# Fitting a nanobody to a bacterial cold-shock domain

Exposed aromatic rings favor a nonpolar cover, while charged side chains need water or polar partners. The site on this target, a bacterial cold-shock domain (CSD) protein, presents both side by side.

Target sequence: MSDVKIDGTVKWFNPRKGYGFIATPDGRDIFVHYSSISGDGYKTLAEGDSVIFDIVEGDKGLRAENVIPKSASTTEEPVTEEQATEEVES

Starting nanobody: QVQLQESGGGLVQPGGSLRLSCTASESLDDFSPIGWYRQISGKERELVARIWGGGSNIDYSDSVKGRFTITRDNTKNTVYLQMNSLKRGDTAVYYCNAMLISGYGYETIWGQGTQVTVSS

In silico complex, binder last:
Amino acid sequence: MSDVKIDGTVKWFNPRKGYGFIATPDGRDIFVHYSSISGDGYKTLAEGDSVIFDIVEGDKGLRAENVIPKSASTTEEPVTEEQATEEVES
Amino acid sequence: QVQLQESGGGLVQPGGSLRLSCTASESLDDFSPIGWYRQISGKERELVARIWGGGSNIDYSDSVKGRFTITRDNTKNTVYLQMNSLKRGDTAVYYCNAMLISGYGYETIWGQGTQVTVSS
């Protein structure tokens, strides 16, 4: 059981092919397929986006599930991100 | 079977140069990232350089920045590591590594390794 969401930053994403990788703070690169992105509408990520997600172990390695982009659709969280998130990666 | 074939290793004097090649058995468009790790004797394998996507997103370890350059040639399905100003501390087995994207997952592919020895 994994109740702990993982913070990450999109390292690279190919919107045409619908997949990419999310970098975690501990230095892992986690595969993400567009079907694992939560929410309505257009399911895509951009390089540098902040996300939260679950890590799931698959046959070939770790992958992301239930990926929630923090900047694209944040009103569903109890804590809405009106505070400064301007500190985008360095 | 997807394979990565390294070449270009060998013996070189300090200050010298070598170019490593890693040829994939499939189109490079199927791999992201692709690049090089090395294992210095007695240490764990460490990142040297890797390219994400079409080549504009590149990671270099701090120990090789300014001396090593990674490039790709899609027509030959080959990634190159140009190693200049080599130091004795660069002596290691260099491994090509890539992630092959397949459907809803990926497969991690390693080459068999090529020895680089920097010695007098």

Numbering is sequential along each chain, not by antibody convention. All structures and binding changes were computed rather than measured, reflecting how a predictive model judged each interface.

Initially, the binder's CDR2 loop lay against target Lys11, Trp12, Phe21, Asp29 and Glu47. CDR3 covered target Tyr19, Phe21, Phe31 and His33, while CDR1 touched target Trp12 and Phe21. Each variant was built from and compared with the reference, the best design up to that point. Edits were discarded unless described as kept.

## Ile101→Pro + Tyr106→Trp

Binder Ile101 rested on target Tyr19, Phe21 and Phe31; binder Tyr106 touched target Phe31 and hydrogen-bonded to the Leu62 backbone. When it came to these edits, predicted binding got worse. No reliable pose emerged, though proline may have distorted CDR3.

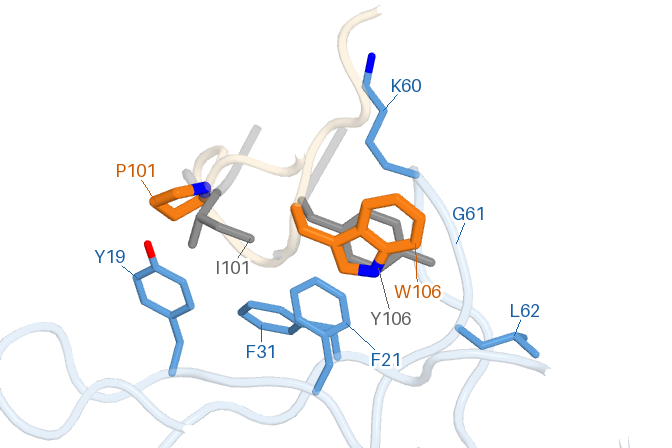
Ile101→Pro + Tyr106→Trp near target Tyr19, Phe21 and Phe31, with old side chains gray, new ones orange and target residues blue. These views use one predicted model apiece and draw its polar contacts as dashes; the discussion ignores those that don't recur across predictions.

## Phe31→Met + Glu107→Asp

Neither binder Phe31 nor Glu107 had a steady target partner. The predicted outcome was a more stable complex, and both edits were kept. Met31 stayed unengaged, but Asp107 formed a salt bridge with target Lys60. Binder Tyr106 gained target Phe21 and lost its backbone hydrogen bond. The shorter acid may have positioned its charge better, although neither edit was tested alone.

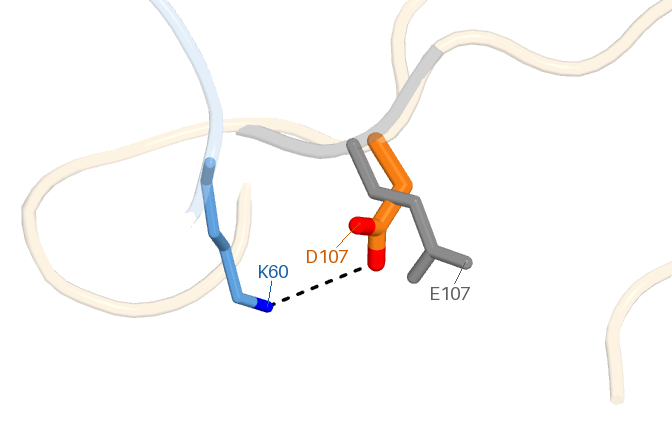
Glu107→Asp beside target Lys60.

## Met99→Arg + Tyr104→Asp

Binder Met99 lay against target Phe21, and binder Tyr104 against target His33. The complex bearing these edits was predicted to be tighter, and both were kept. Arg99 retained the ring contact and hydrogen-bonded to the backbone of target Asp29, while Asp104 paired with target Arg63. Either could have helped: arginine offers a polar tip on a stem that can still pack, and aspartate complements a positive neighbor.

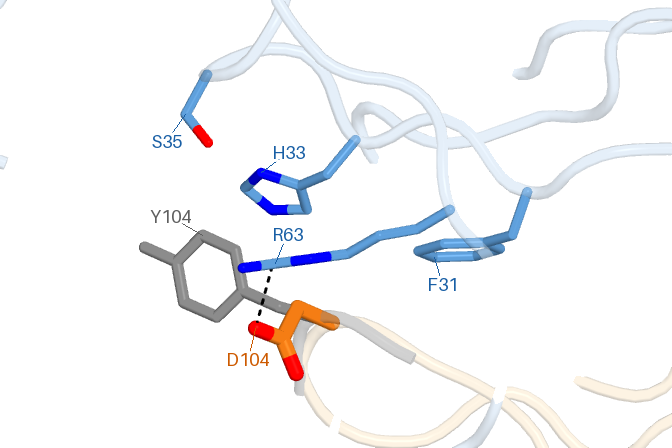
Tyr104→Asp near target His33 and Arg63.

## Asp59→Glu + Ser102→Thr

Binder Asp59 formed a salt bridge with target Lys11, and binder Ser102 a hydrogen bond with target Lys60. Introducing these edits gave much looser predicted binding. Glu59 preserved the bridge, but Thr102 only grazed its lysine, and the hydrogen bond to target Glu47 passed from binder Asn57 to Ser56. Even one extra carbon at each position apparently disturbed the polar geometry.

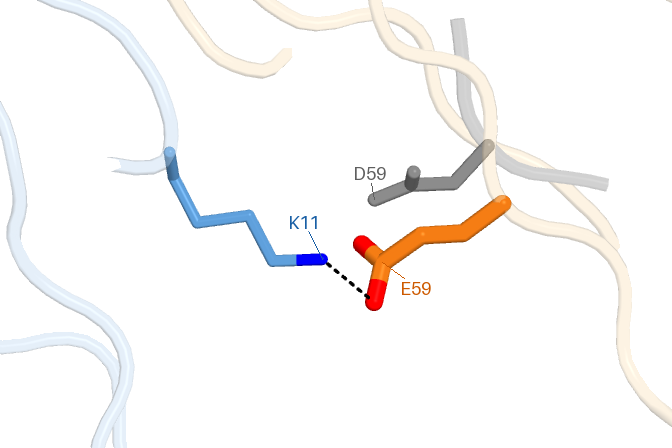
Asp59→Glu beside target Lys11.

## Trp52→Thr + Asp59→Met

Binder Trp52 contacted target Lys11, Trp12, Phe21 and Asp29, and binder Asp59 paired with that same lysine. In this binder, the edits sharply reduced predicted binding. The nanobody could not be placed reliably, plausibly because a broad ring and a charge pair disappeared together.

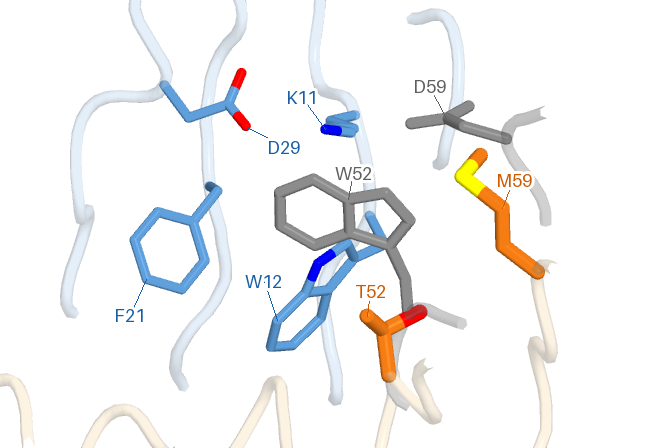
Trp52→Thr + Asp59→Met near target Lys11, Trp12, Phe21 and Asp29.

## Gly53→Asp + Arg99→Ser

Binder Gly53 brushed target Trp12, while binder Arg99 engaged target Phe21 and the Asp29 backbone. With this pair, predicted binding got much worse. Asp53 packed against the tryptophan and made a backbone hydrogen bond to it, but Ser99 scarcely reached target Phe21. Losing arginine's reach may have outweighed the new contacts, or the aspartate may itself have been costly.

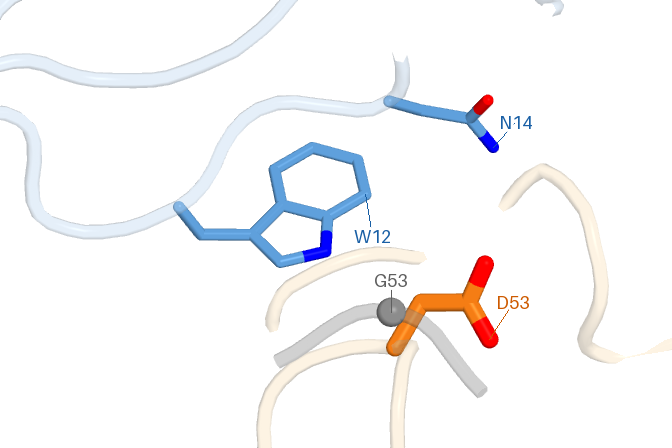
Gly53→Asp near target Trp12 and Asn14.

## Trp52→Ile + Asp104→Ile

Binder Trp52 covered the patch around target Trp12, and binder Asp104 paired with target Arg63. The computed outcome was a greatly destabilized complex. Its geometry was uncertain, but isoleucine offers neither a flat ring nor a charge, so both sites probably suffered.

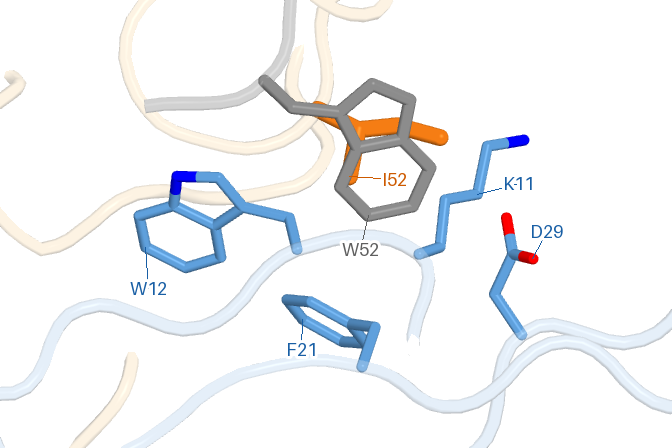
Trp52→Ile near target Lys11, Trp12, Phe21 and Asp29.

## Arg99→Met + Tyr106→Ala

Binder Arg99 engaged target Phe21 and the Asp29 backbone; binder Tyr106 spanned target Phe21 and Phe31. The edited complex was predicted to be looser than the reference. Met99 retained only the ring contact, Ala106 hardly reached the target, and binder Asp107 lost its bridge to target Lys60. The tyrosine may therefore have braced its neighbor as well as covering the rings.

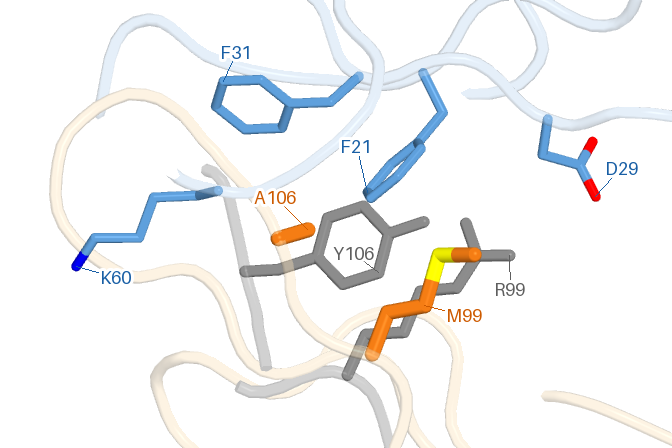
Arg99→Met + Tyr106→Ala near target Phe21, Asp29, Phe31 and Lys60.

## Gly53→Arg + Ser102→Glu

Binder Gly53 sat at the edge of target Trp12, and binder Ser102 hydrogen-bonded to target Lys60. Once these edits were introduced, modelled binding was far looser. No trustworthy pose showed why, though long charged side chains may not have fitted where small residues had been.

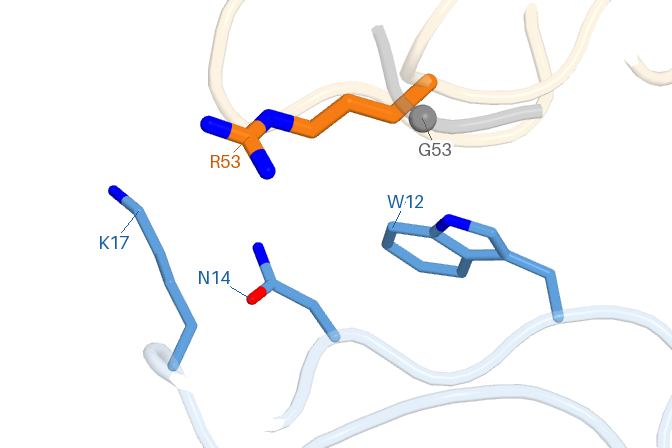
Gly53→Arg near target Trp12, Asn14 and Lys17.

## Asn57→Phe + Ile101→Arg

Binder Asn57 hydrogen-bonded to target Glu47 and the Lys11 backbone, while binder Ile101 lay on the aromatic cluster. These edits greatly reduced expected binding. The pose was unresolved, but phenylalanine cannot supply an amide's hydrogen bonds, and arginine probably suited the cluster less than a compact hydrocarbon did.

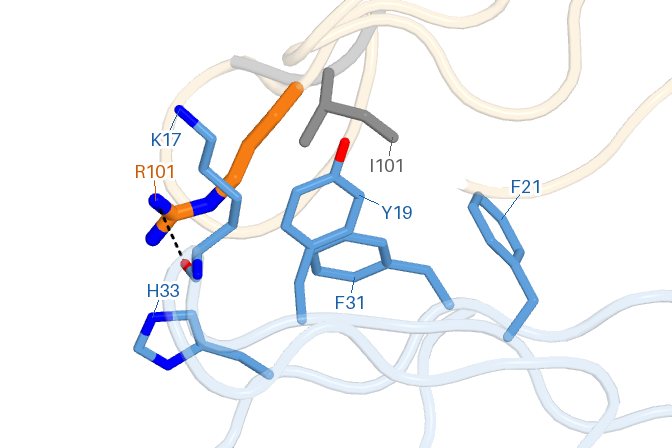
Ile101→Arg near target Tyr19, Phe21 and Phe31.

## Gly103→Lys + Gly105→Leu

Both binder glycines skimmed target Phe31, the first also approaching target His33 and the second Lys60. As for replacing them, predicted binding got much worse. No dependable contacts emerged. Glycine permits tight turns and close approach, either of which CDR3 may have needed.

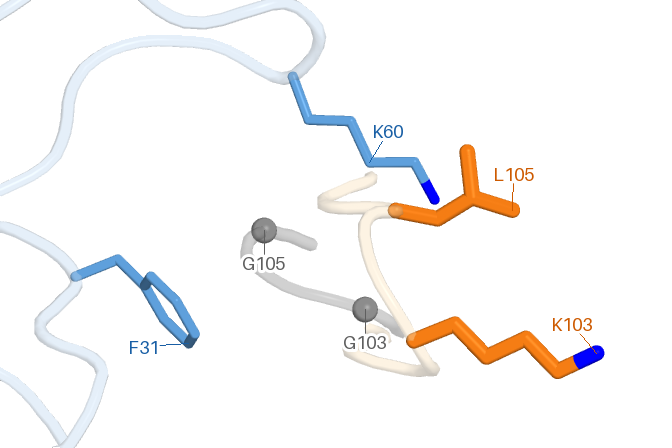
Gly103→Lys + Gly105→Leu laid onto the reference pose, near target Phe31 and Lys60.

## Asp29→Glu + Ser32→Tyr

The binder's own Asp29 only just reached target Lys17 and Tyr19, and its Ser32 touched target Trp12. The modelled outcome was a stabilized complex, and both edits were kept. Glu29 packed against target Lys17 and formed a salt bridge with it, while Tyr32 stayed on the tryptophan. Longer reach, a broader aromatic surface or both could explain the gain.

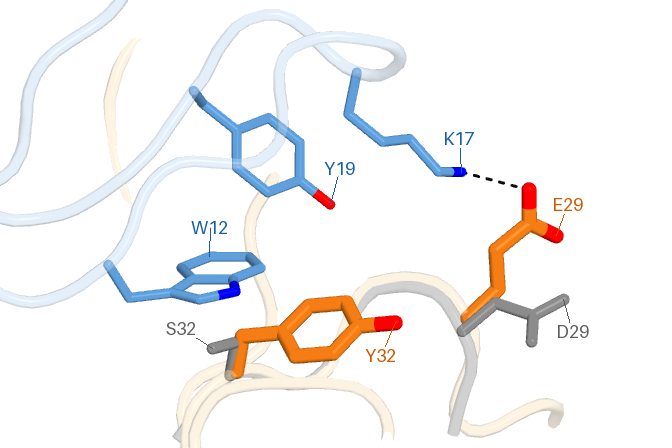
Asp29→Glu + Ser32→Tyr near target Trp12, Lys17 and Tyr19.

## Asn57→Ile + Asp59→Asn

Binder Asn57 linked target Glu47 and the Lys11 backbone, while binder Asp59 matched that lysine's charge. The complex carrying these edits was predicted to be far looser. The nanobody found no convincing placement, perhaps because CDR2 lost hydrogen bonds and a salt bridge at once.

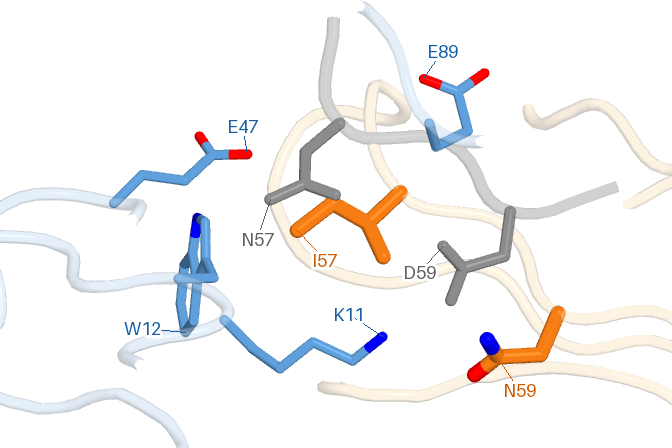
Asn57→Ile + Asp59→Asn near target Lys11, Trp12 and Glu47.

## Arg50→Pro + Asp104→Tyr

Binder Arg50 and Asp104 formed salt bridges with target Asp29 and Arg63, respectively. Making these edits gave much looser computed binding. The arrangement was uncertain. Tyrosine had been tolerated at binder position 104 earlier, which casts suspicion on proline, though both charges were removed.

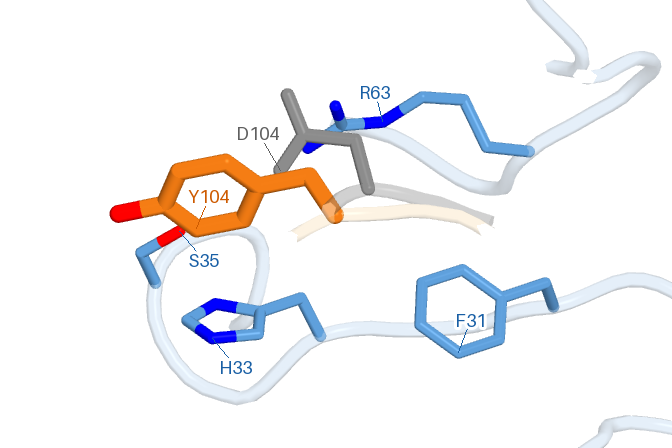
Asp104→Tyr near target His33 and Arg63.

## Arg99→Phe + Tyr106→Leu

Binder Arg99 and Tyr106 shared target Phe21, the tyrosine also covering target Phe31. Here the edits strongly reduced predicted binding. Phe99 had no steady partner, although Leu106 touched target Tyr19, Phe21 and Phe31. Among other shifts, binder Glu29 lost its salt bridge and binder Ile101 left target Phe21, while binder Asp104 gained target His33. The new contacts apparently did not compensate for those lost.

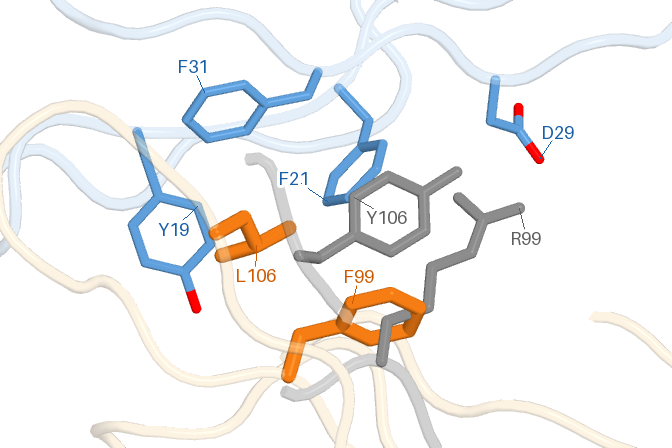
Arg99→Phe + Tyr106→Leu near target Tyr19, Phe21 and Phe31.

## Arg50→Lys + Tyr106→Val

Binder Arg50 paired with target Asp29, and binder Tyr106 lay across target Phe21 and Phe31. When it came to this variant, modelled binding got far worse. No clear pose resulted. Lysine preserves charge without arginine's forked geometry, and valine has little reach, so either may have mattered.

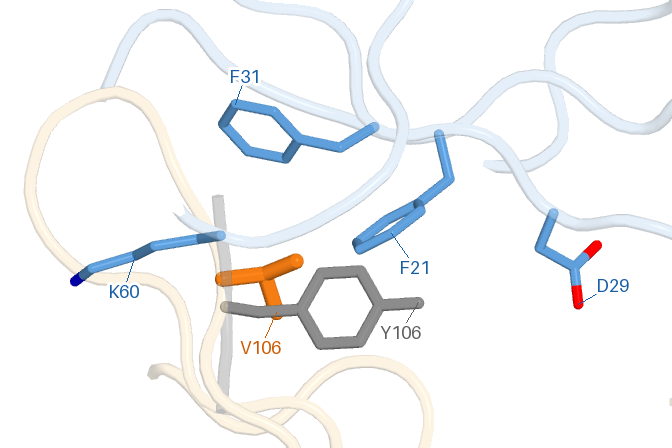
Tyr106→Val near target Phe21 and Phe31.

## Trp52→Ile + Gly53→Phe

Binder Trp52 spread across target Lys11, Trp12, Phe21 and Asp29, with binder Gly53 at the fringe. The predicted outcome was severe destabilization. The contacts could not be established, but a ring next door apparently did not substitute for the tryptophan.

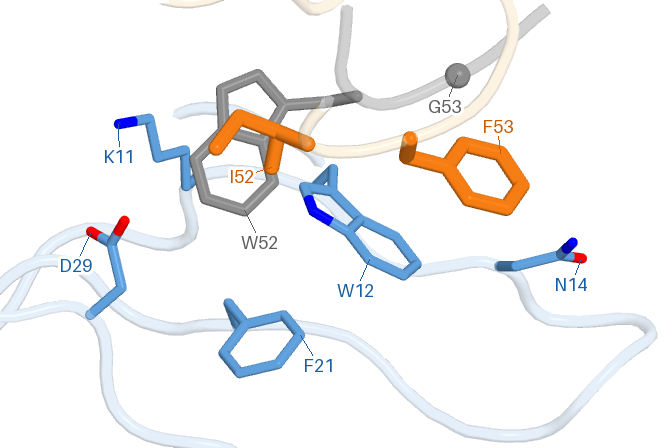
Trp52→Ile + Gly53→Phe near target Lys11, Trp12 and Phe21.

## Asp30→Glu + Asn57→Gln

Binder Asp30 paired with target Lys17 and hydrogen-bonded to target Tyr19; binder Asn57 held target Lys11 and Glu47. The resulting complex was expected to be much looser than the reference. Its pose was unreliable. Both edits preserved the functional group while lengthening the side chain, suggesting that spacing mattered.

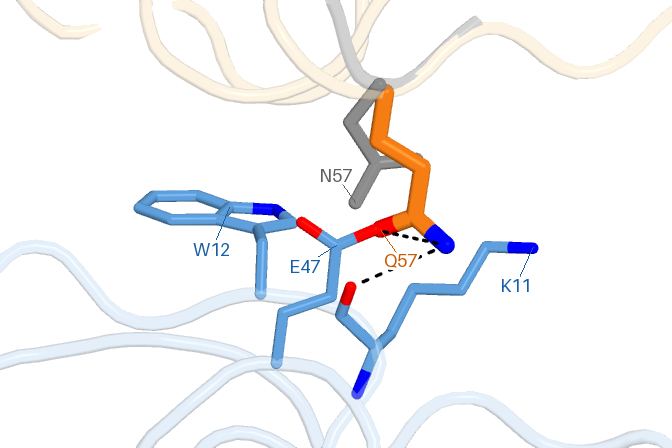
Asn57→Gln near target Lys11, Trp12 and Glu47.

## Gly103→Ser + Tyr106→Leu

Binder Gly103 lightly touched target Phe31 and His33, and binder Tyr106 covered target Phe21 and Phe31. Introducing this pair left predicted binding far looser. No credible pose explained it, though a stiffer turn or the missing ring could have contributed.

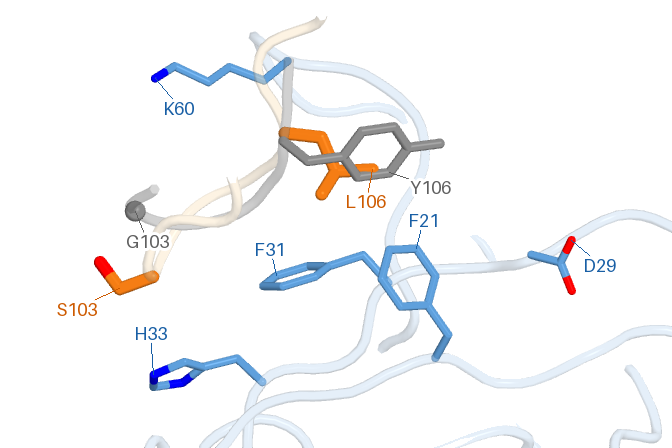
Gly103→Ser + Tyr106→Leu near target Phe21, Phe31 and His33.

## The resulting design

The best design combined Asp29→Glu + Phe31→Met + Ser32→Tyr + Met99→Arg + Tyr104→Asp + Glu107→Asp. It was predicted to bind far better than the start, with moderate confidence in its interface.

Final sequence: QVQLQESGGGLVQPGGSLRLSCTASESLEDMYPIGWYRQISGKERELVARIWGGGSNIDYSDSVKGRFTITRDNTKNTVYLQMNSLKRGDTAVYYCNARLISGDGYDTIWGQGTQVTVSS

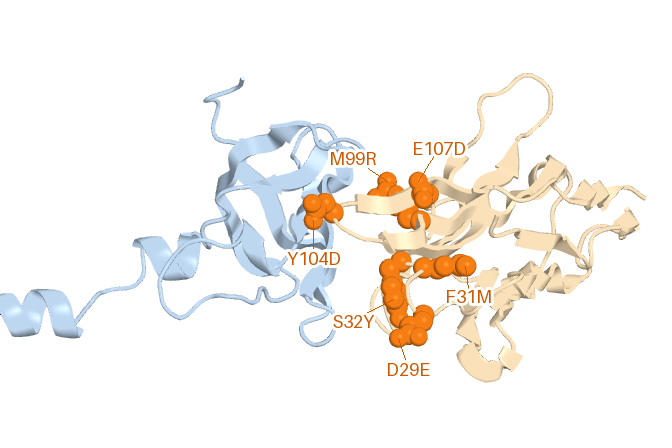
The final complex, with the target pale blue, the binder pale orange and side chains that differ from the start as orange spheres.

## What this target wants from a binder

The predictions favored a well-covered aromatic center. That meant a broad ring at binder Trp52, Tyr32 against target Trp12, and compact binder Ile101 and aromatic Tyr106 over target Phe21 and Phe31. The long side chain of binder Arg99 added to that cover.

Around the center, they favored complementary charges of suitable length: binder Glu29 and Asp30 for target Lys17, binder Asp59 for target Lys11, binder Asp104 for target Arg63, binder Asp107 for target Lys60, and binder Arg50 for target Asp29. The short polar side chains of binder Asn57 and Ser102 supplied hydrogen bonds. Every retained variant gained a salt bridge to a basic target residue.

Because edits came in pairs, individual preferences remain inferences. Still, the predictions argued against shrinking binder Trp52 or Tyr106, replacing Ile101 with proline or arginine, adding side chains at Gly53, Gly103 or Gly105, and removing or lengthening polar side chains that already reached their partners.